User: One glutamate, on a helix of this bacterial carrier domain-containing protein, meets an aromatic ring and two arginines from an antibody Fv. What surrounds it?

Target: MDLEKKMELLSELLELEISDFSPETNLDDLEEWDSLAAISYVVMMDEEFGIVANPDDIKKFKTIQDILDTMN

Starting Fv: VH: EVQLVESGGGLVQPGGSLRLSCAASGFTFAIRNMNWVRQAPGKGLEWVGQIKAKILGGTTHYAESVKGRFTISRDDSKNSLYLQMNSLKTEDTAVYYCARSMLRDYNSIDYWGQGTTVTVSS VL: DIVMTQTPLSLSVTPGQPASISCKSSQSLLNSNGKNLLNWVLQKPGQSPQRLIYEASKRANGVPDRFSGSGSGTDFTLKISRVEAEDVGVYYCMQSLTYPTFGQGTKLEIK

The two are predicted to dock like this:
């Protein structure tokens, strides 16, 4: 899956426009990265990538790039 | 981009049945509550029902006008939403829209399909 | 059910002039988080509905800034600062505090 598609999936999960964030965006600056977003990320990883996301890894995410790196 | 494509509309006699489908793409279907909304000819919009995402319990809810006659279901592996309509009445004649809820305002609707037309006539 | 009442039901506007549509709900739309769960939807002629405004005042993506929503509790207003020909259609308010209910619609025409 290319970067454009990954960003589209995150845009829909965060309910943000593509222009409102970038791979470098700090998750601490996004109020949209909340507990619902984290649960939604787990479901997205299963449905789109067939991956069981590790909760301990989710806690370590600092930027959008950290999320993107898992979407393989 | 988000796409919602309805199908299965047609002409049916009163008392008949019809099954509508909605194919979703461009988003993770499984995390979204999904709705059916209808519009009778020359009339306003009427919410028909909702099915919640599985992580929110997967429950179905219906407008009083369709309770007991209509059943909403989803298949997350096929990114598809369904509406089974039984015991159809002429009052059910409408364009039926597939509609996606916002994630956080989970009863608000952020995307609409193009609609499929159901005509209930003898 | 929460009843949504729109006024006027029909509106004819000269291009470039403002327009205002009122929506009243039978009960407060303010949720426990302090947000007013009122939405505006536009259906242009021959098209499916599209979202304009959510949370009373937030514009959906791609909606021009000449559209603005305001109000709280039970009284809400949609304003178009300068009506353009492409703005014709039917405007619905919709509450999302509970399962959705719609106003009757306001038909906007150009005169």
């Amino acid at each position: 899956m290319d970067l454009e598609k990954k960003m589209e999936l995150l845009s829909e999960l965060l309910e943000l426009e593509i222009s409102d964030f970038s791979p470098e965006t700090n998750l601490d600056d996004l109020e949209e990265w909340d507990s619902l977003a984290a649960i939604s990320y787990v479901v997205m990883m299963d449905e789109e990538f067939g991956i069981v996301a590790n909760p301990d890894d989710i806690k370590k995410f600092k930027t959008i790039q950290d999320i993107l790196d898992t979407m393989n | 981009e988000v796409q919602l494509v309805e199908s299965g509309g047609g002409l049916v006699q009163p008392g008949g049945s019809l099954r509508l489908s909605c194919a979703a793409s461009g988003f993770t279907f499984a995390i979204r509550n999904m709705n059916w909304v209808r519009q009778a000819p020359g009339k306003g919009l009427e919410w028909v029902g909702q099915i919640k995402a599985k992580i929110l319990g997967g429950t179905t809810h219906y407008a009083e006008s369709v309770k007991g006659r209509f059943t909403i279901s989803r298949d997350d592996s096929k990114n598809s939403l369904y509406l089974q309509m039984n015991s159809l009445k002429t009052e059910d004649t409408a364009v039926y829209y597939c509609a996606r809820s916002m994630l956080r305002d989970y009863n608000s609707i952020d995307y609409w399909g193009q609609g499929t037309t159901v005509t209930v006539s003898s | 059910d929460i009843v949504m009442t729109q006024t006027p039901l029909s509106l004819s506007v000269t291009p470039g002039q403002p327009a205002s549509i009122s929506c009243k709900s039978s009960q407060s739309l303010l949720n426990s988080n302090g947000k007013n769960l009122l939405n505006w939807v536009l259906q242009k002629p021959g098209q499916s509905p599209q979202r304009l405004i959510y949370e009373a005042s937030k514009r959906a993506n791609g909606v021009p800034d000449r559209f603005s929503g305001s109000g709280s509790g039970t009284d809400f207003t949609l304003k178009i600062s300068r009506v353009e020909a492409e703005d014709v259609g039917v405007y619905y308010c919709m509450q999302s505090l509970t399962y959705p209910t719609f106003g009757q619609g306001t038909k906007l025409e150009i005169k």

Advisor: That is target E12, numbering each chain sequentially rather than by an antibody scheme. The site combines acidic residues, including E15, D34 and E48, with nonpolar ones such as L13, L36, V43 and M44. Antibody residues are marked heavy or light; the others belong to the target. Every binding verdict here, like every structure, comes from computation rather than measurement.

User: Heavy L103, in CDR-H3, rests against E15 and L36, and its backbone hydrogen bonds to E15. What does heavy L103R do?

Advisor: It comes out behind in the prediction, so the starting design remains the reference, the best so far. The arginine keeps those contacts and adds hydrogen bonds to S40 and the L13 backbone, but heavy R104 loses its bonds to the L13 and E32 backbones. Disturbing that neighbour may outweigh the additions.

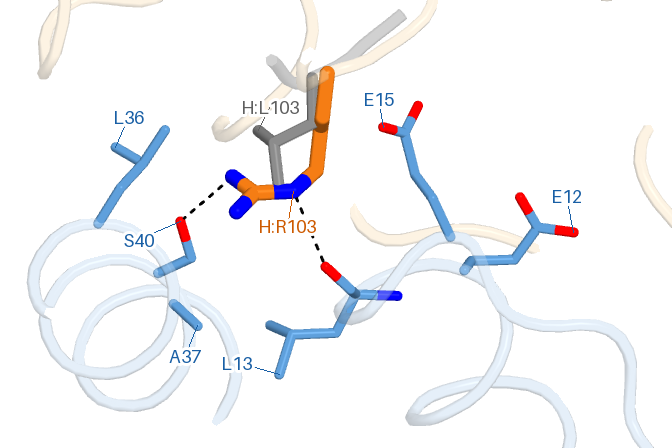
Heavy L103R, with the old side chain gray, the new one orange, and target residues including L13, E15, L36 and S40 blue. Dashes in these pictures mark polar contacts in a single prediction; the text counts only contacts that most of the models share.

User: And an acid in place of that leucine, heavy L103D?

Advisor: This is predicted to be strongly deleterious. No reliable pose emerges, but a carboxylate plausibly suits neither nonpolar L36 nor acidic E15.

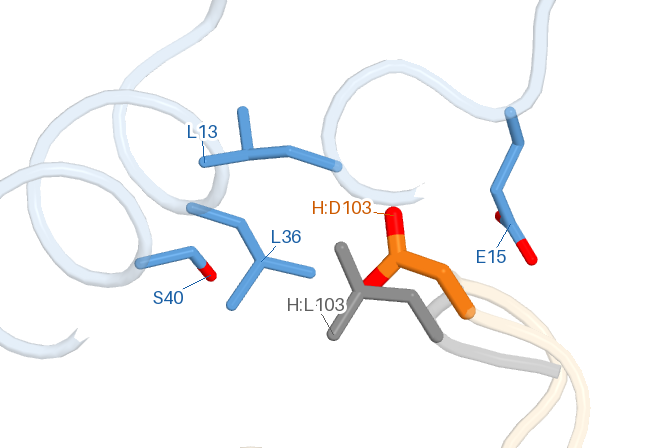
Heavy L103D laid onto the earlier design's pose, with target L13, E15, L36 and S40.

User: In CDR-H1, heavy R32 forms salt bridges with E12 and E15 and hydrogen bonds to the E12 backbone. How does heavy R32K fare?

Advisor: It comes out ahead in the prediction and becomes the reference. Lysine keeps the backbone bond and the E15 bridge, though not the E12 bridge. Heavy I31 now reaches L13, and heavy D110 is no longer close to the like charge of E15. Those shifts may compensate for heavy L103 losing its packing against E15 and heavy R104 its bond to L13.

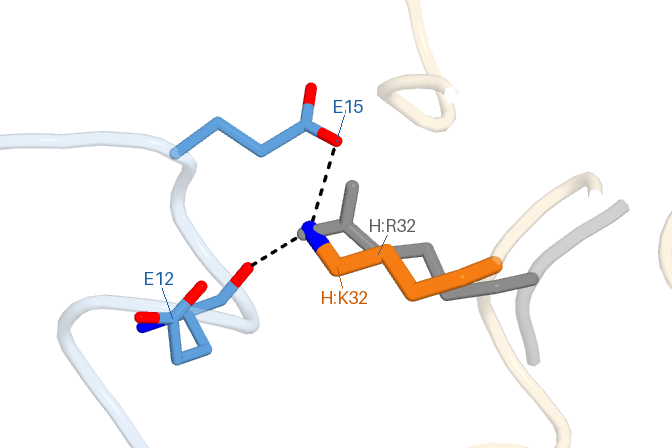
Heavy R32K with target E12 and E15.

User: Next door, heavy I31 nestles against L13, S40 and V43. What about heavy I31S?

Advisor: The prediction puts it far behind the reference, with no dependable bound arrangement. Serine is probably too small and polar to cover this largely hydrophobic patch.

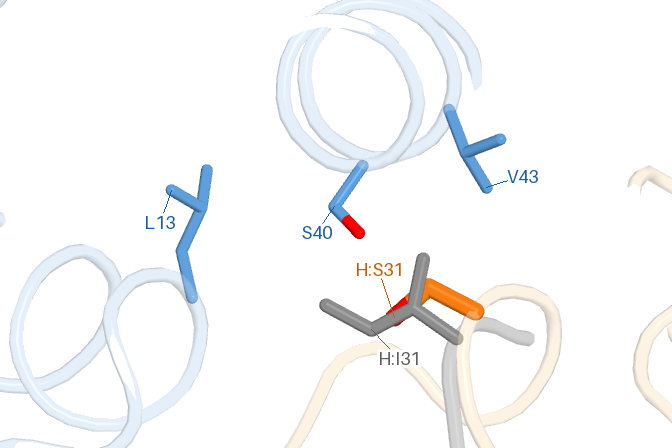
Heavy I31S with target L13, S40 and V43.

User: Heavy G26, in CDR-H1, only grazes E12. What happens with heavy G26H?

Advisor: The substitution is predicted to be neutral and is not carried forward. Histidine finds no lasting contact with the target, which may be why it matters so little.

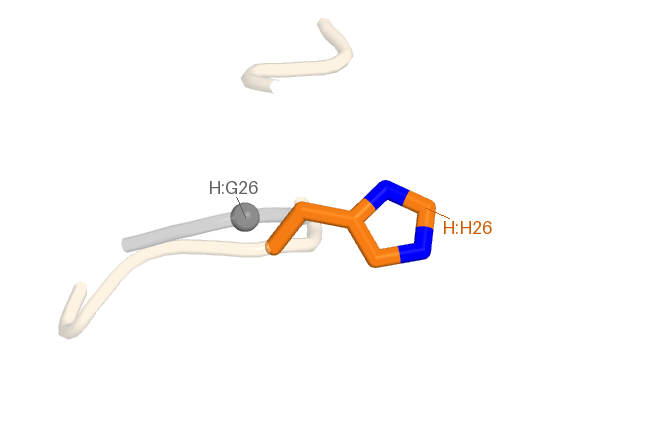
Heavy G26H, with no target residue near enough to draw.

User: In the same loop, heavy T28 lies against M44 and hydrogen bonds to E48. How does heavy T28N compare?

Advisor: It falls far behind in the prediction. Without a trustworthy pose, the reason is an inference: asparagine can donate hydrogen bonds, but lacks threonine's compact pairing of a hydroxyl for the acid and a methyl for the methionine.

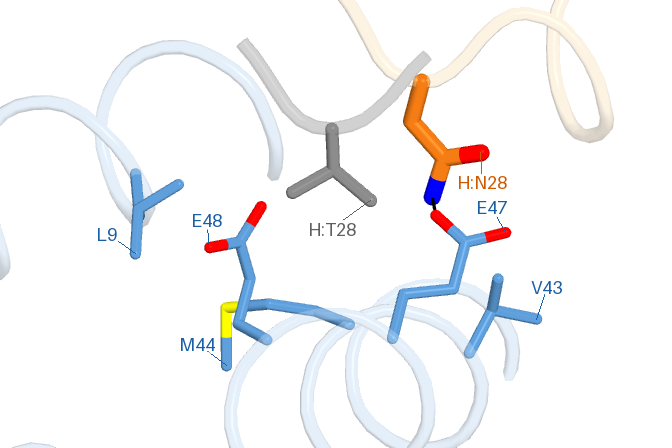
Heavy T28N with target residues including M44, E47 and E48.

User: Heavy K52, in CDR-H2, has no persistent contact with the target. What does heavy K52Q do?

Advisor: It is predicted to be strongly beneficial, and joins heavy R32K in the reference. Glutamine makes no persistent contact either, and the only addition is that heavy D110 again sits near E15, a pairing of like charges. The contacts do not explain this gain.

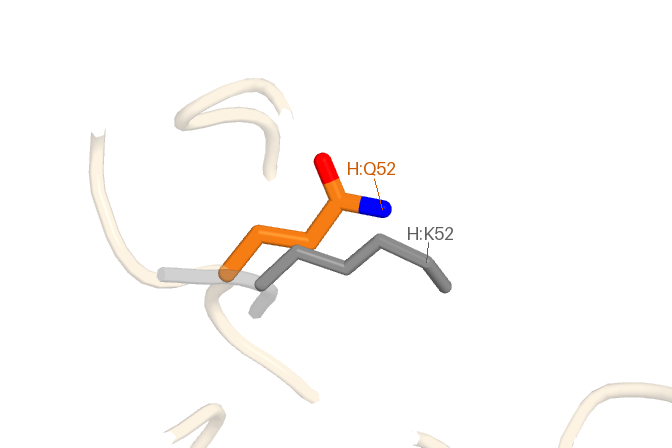
Heavy K52Q, with no target residue within drawing distance.

User: In this reference, heavy R104 of CDR-H3 forms a salt bridge with D34 and hydrogen bonds to the E32 backbone. What about heavy R104K?

Advisor: That trial comes out behind in the prediction, so arginine stays. Lysine retains both interactions and shows a backbone hydrogen bond to E15, while heavy L56 meets L36. Nothing there accounts for the decline, though arginine's broad guanidinium group may fit these oxygen atoms better.

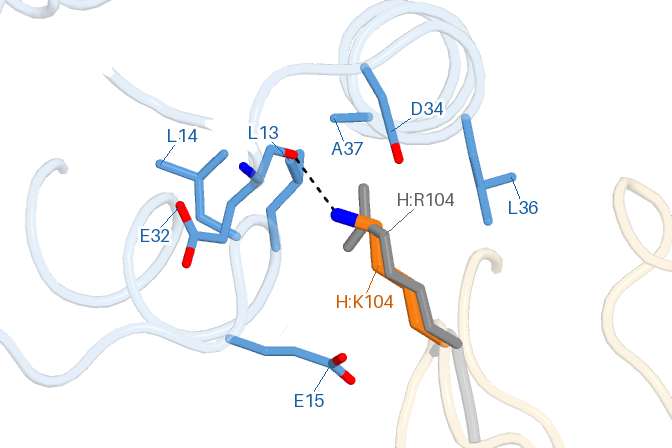
Heavy R104K with target residues including E15, E32 and D34.

User: Light N61, in CDR-L2, touches E17 and hydrogen bonds to it. How does light N61S turn out?

Advisor: It draws level in the prediction, and the reference keeps asparagine. Serine preserves the hydrogen bond without the packing, and heavy R104 settles against E32. Either small polar side chain seems adequate.

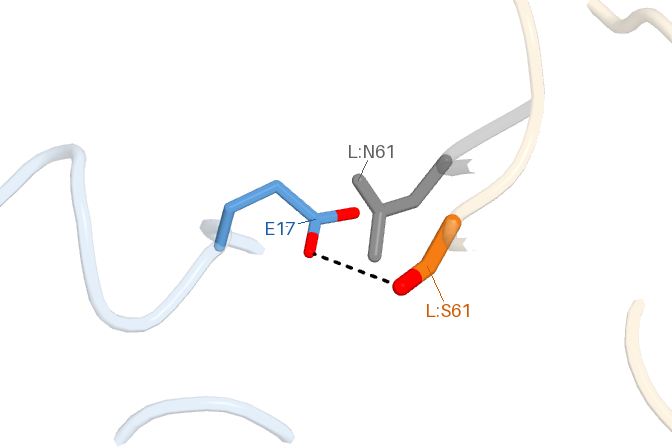
Light N61S with target E17.

User: Heavy F27 is the CDR-H1 ring lying against E12. What follows from heavy F27V?

Advisor: A strongly deleterious effect is predicted. Valine merely brushes E12 and E48. Although heavy L56 gains contact with L36, framework residue heavy V2 loses E12, heavy A30 loses E47 and heavy I31 loses L13. The ring's bulk probably helps seat the whole loop.

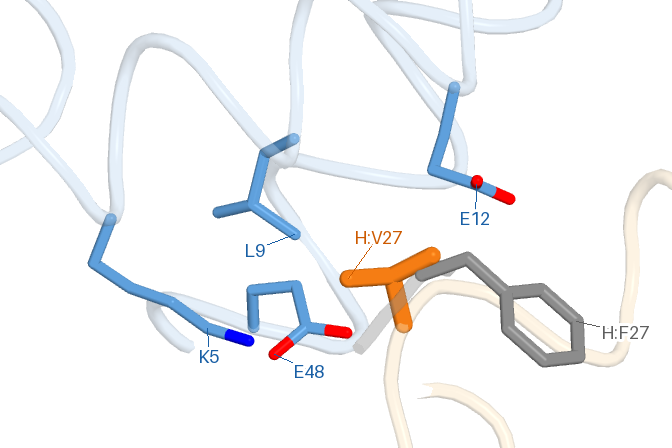
Heavy F27V with target K5, L9, E12 and E48.

User: Heavy K32 bonds to the E12 backbone and pairs with E15. What about heavy K32N?

Advisor: This variant lands far behind in the prediction. Asparagine has no stable hold on the target, and contacts disappear between heavy V2 and E12, heavy I31 and L13, and heavy I55 and S40. The position appears to need the reach and positive charge that lysine and arginine share.

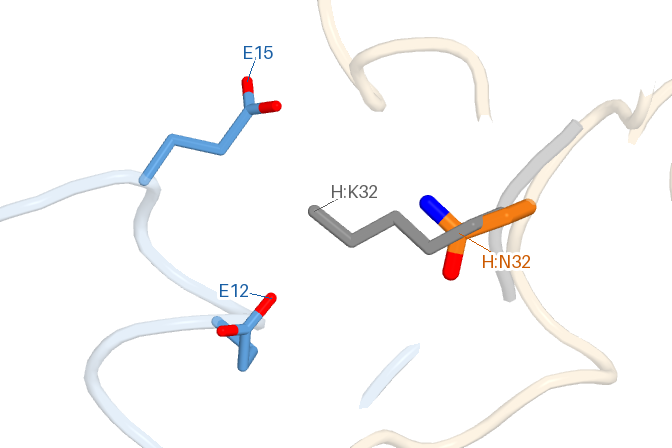
Heavy K32N with target E12 and E15.

User: Back at heavy L103, with its backbone bond to E15 and its side chain by E15 and L36, what does heavy L103W do?

Advisor: It is predicted to be strongly deleterious, and the model cannot place the antibody with confidence. The indole may be too bulky. With arginine and aspartate also behind, the site seems to prefer a medium-sized nonpolar residue.

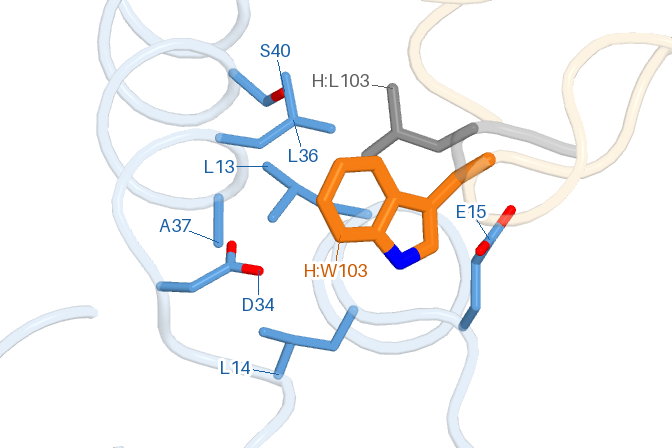
Heavy L103W laid onto the earlier design's pose, with target residues including L13, E15 and L36.

User: Heavy R100, in CDR-H3, makes a salt bridge with E12. How does heavy R100M fare?

Advisor: It comes out far behind in the prediction, leaving no reliable pose to inspect. Methionine is long but uncharged, so losing the salt bridge is the likely cost.

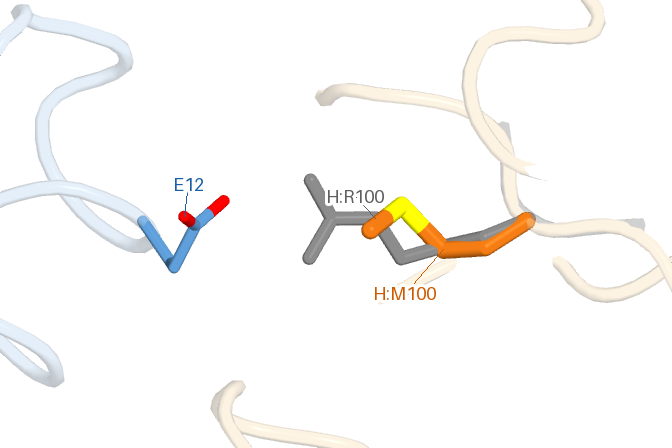
Heavy R100M laid onto the earlier design's pose, with target E12.

User: Heavy F27 still rests on E12. What happens with heavy F27W?

Advisor: This substitution is predicted to be beneficial and enters the reference. Tryptophan stays against E12, heavy K32 adds a salt bridge to that glutamate, and heavy R104 gains packing against E32. Taken with the valine result, this suggests that a broad aromatic side chain helps position its neighbours.

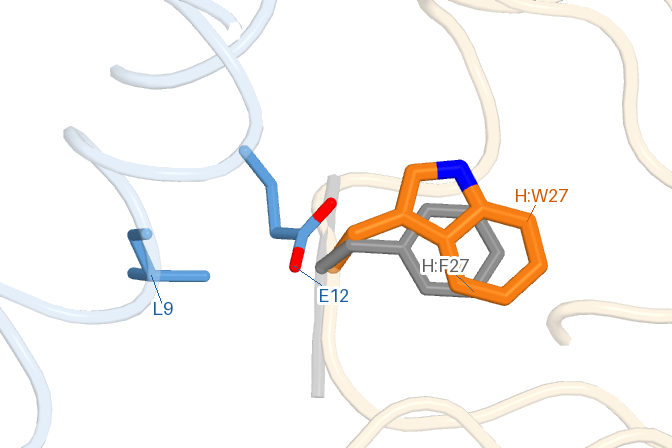
Heavy F27W with target L9 and E12.

User: Beside it, heavy G26 now lightly touches K5 and E12. What about heavy G26D?

Advisor: The prediction places it far behind, so glycine stays. Aspartate brings a negative charge close to E12. Heavy W27 leaves E12 for M44 and E48, and heavy T28 loses both of those partners, although heavy R104 gains a salt bridge with E15. Since histidine is tolerated here in an earlier reference, repulsion is a likelier cause than simply adding a side chain.

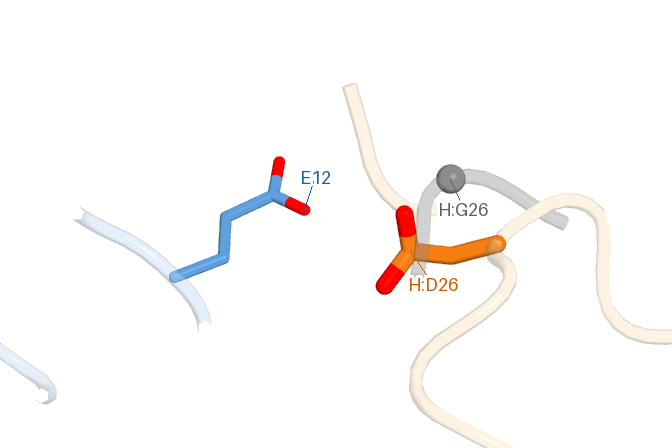
Heavy G26D with target E12, the old binder laid onto the new pose.

User: Which design stands highest overall?

Advisor: The one combining heavy F27W, R32K and K52Q. It comes out far ahead of the start in the prediction, with a confidently modelled interface.

Its sequence: VH: EVQLVESGGGLVQPGGSLRLSCAASGWTFAIKNMNWVRQAPGKGLEWVGQIQAKILGGTTHYAESVKGRFTISRDDSKNSLYLQMNSLKTEDTAVYYCARSMLRDYNSIDYWGQGTTVTVSS VL: DIVMTQTPLSLSVTPGQPASISCKSSQSLLNSNGKNLLNWVLQKPGQSPQRLIYEASKRANGVPDRFSGSGSGTDFTLKISRVEAEDVGVYYCMQSLTYPTFGQGTKLEIK

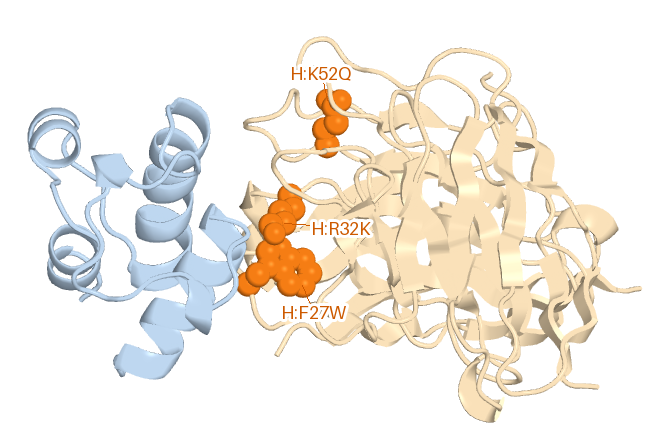
The whole final complex, with the target pale blue, the binder pale orange, and side chains that differ from the start as orange spheres.

User: What does this target want from a binder?

Advisor: The predictions favor long, positive side chains facing its acids: arginine at heavy 100 for E12, lysine at heavy 32 for E12 and E15, and arginine at heavy 104 for D34. Lysine and arginine are not interchangeable, and the preference depends on the position.

They also favor well-fitted packing: a large aromatic at heavy 27 over E12, threonine at heavy 28 by M44 and E48, isoleucine at heavy 31 against L13, S40 and V43, and leucine at heavy 103 beside L36. Glutamine is preferred to lysine at heavy 52 for reasons the contacts leave open, while light 61 accepts asparagine or serine.

For predicted binding, avoid placing acids near E12 or E15, removing the charge at heavy 32 or 100, shrinking heavy 27 or 31, or putting asparagine at heavy 28. Avoid extra bulk or charge at heavy 103 too, where even a positive residue comes out behind against this acidic target.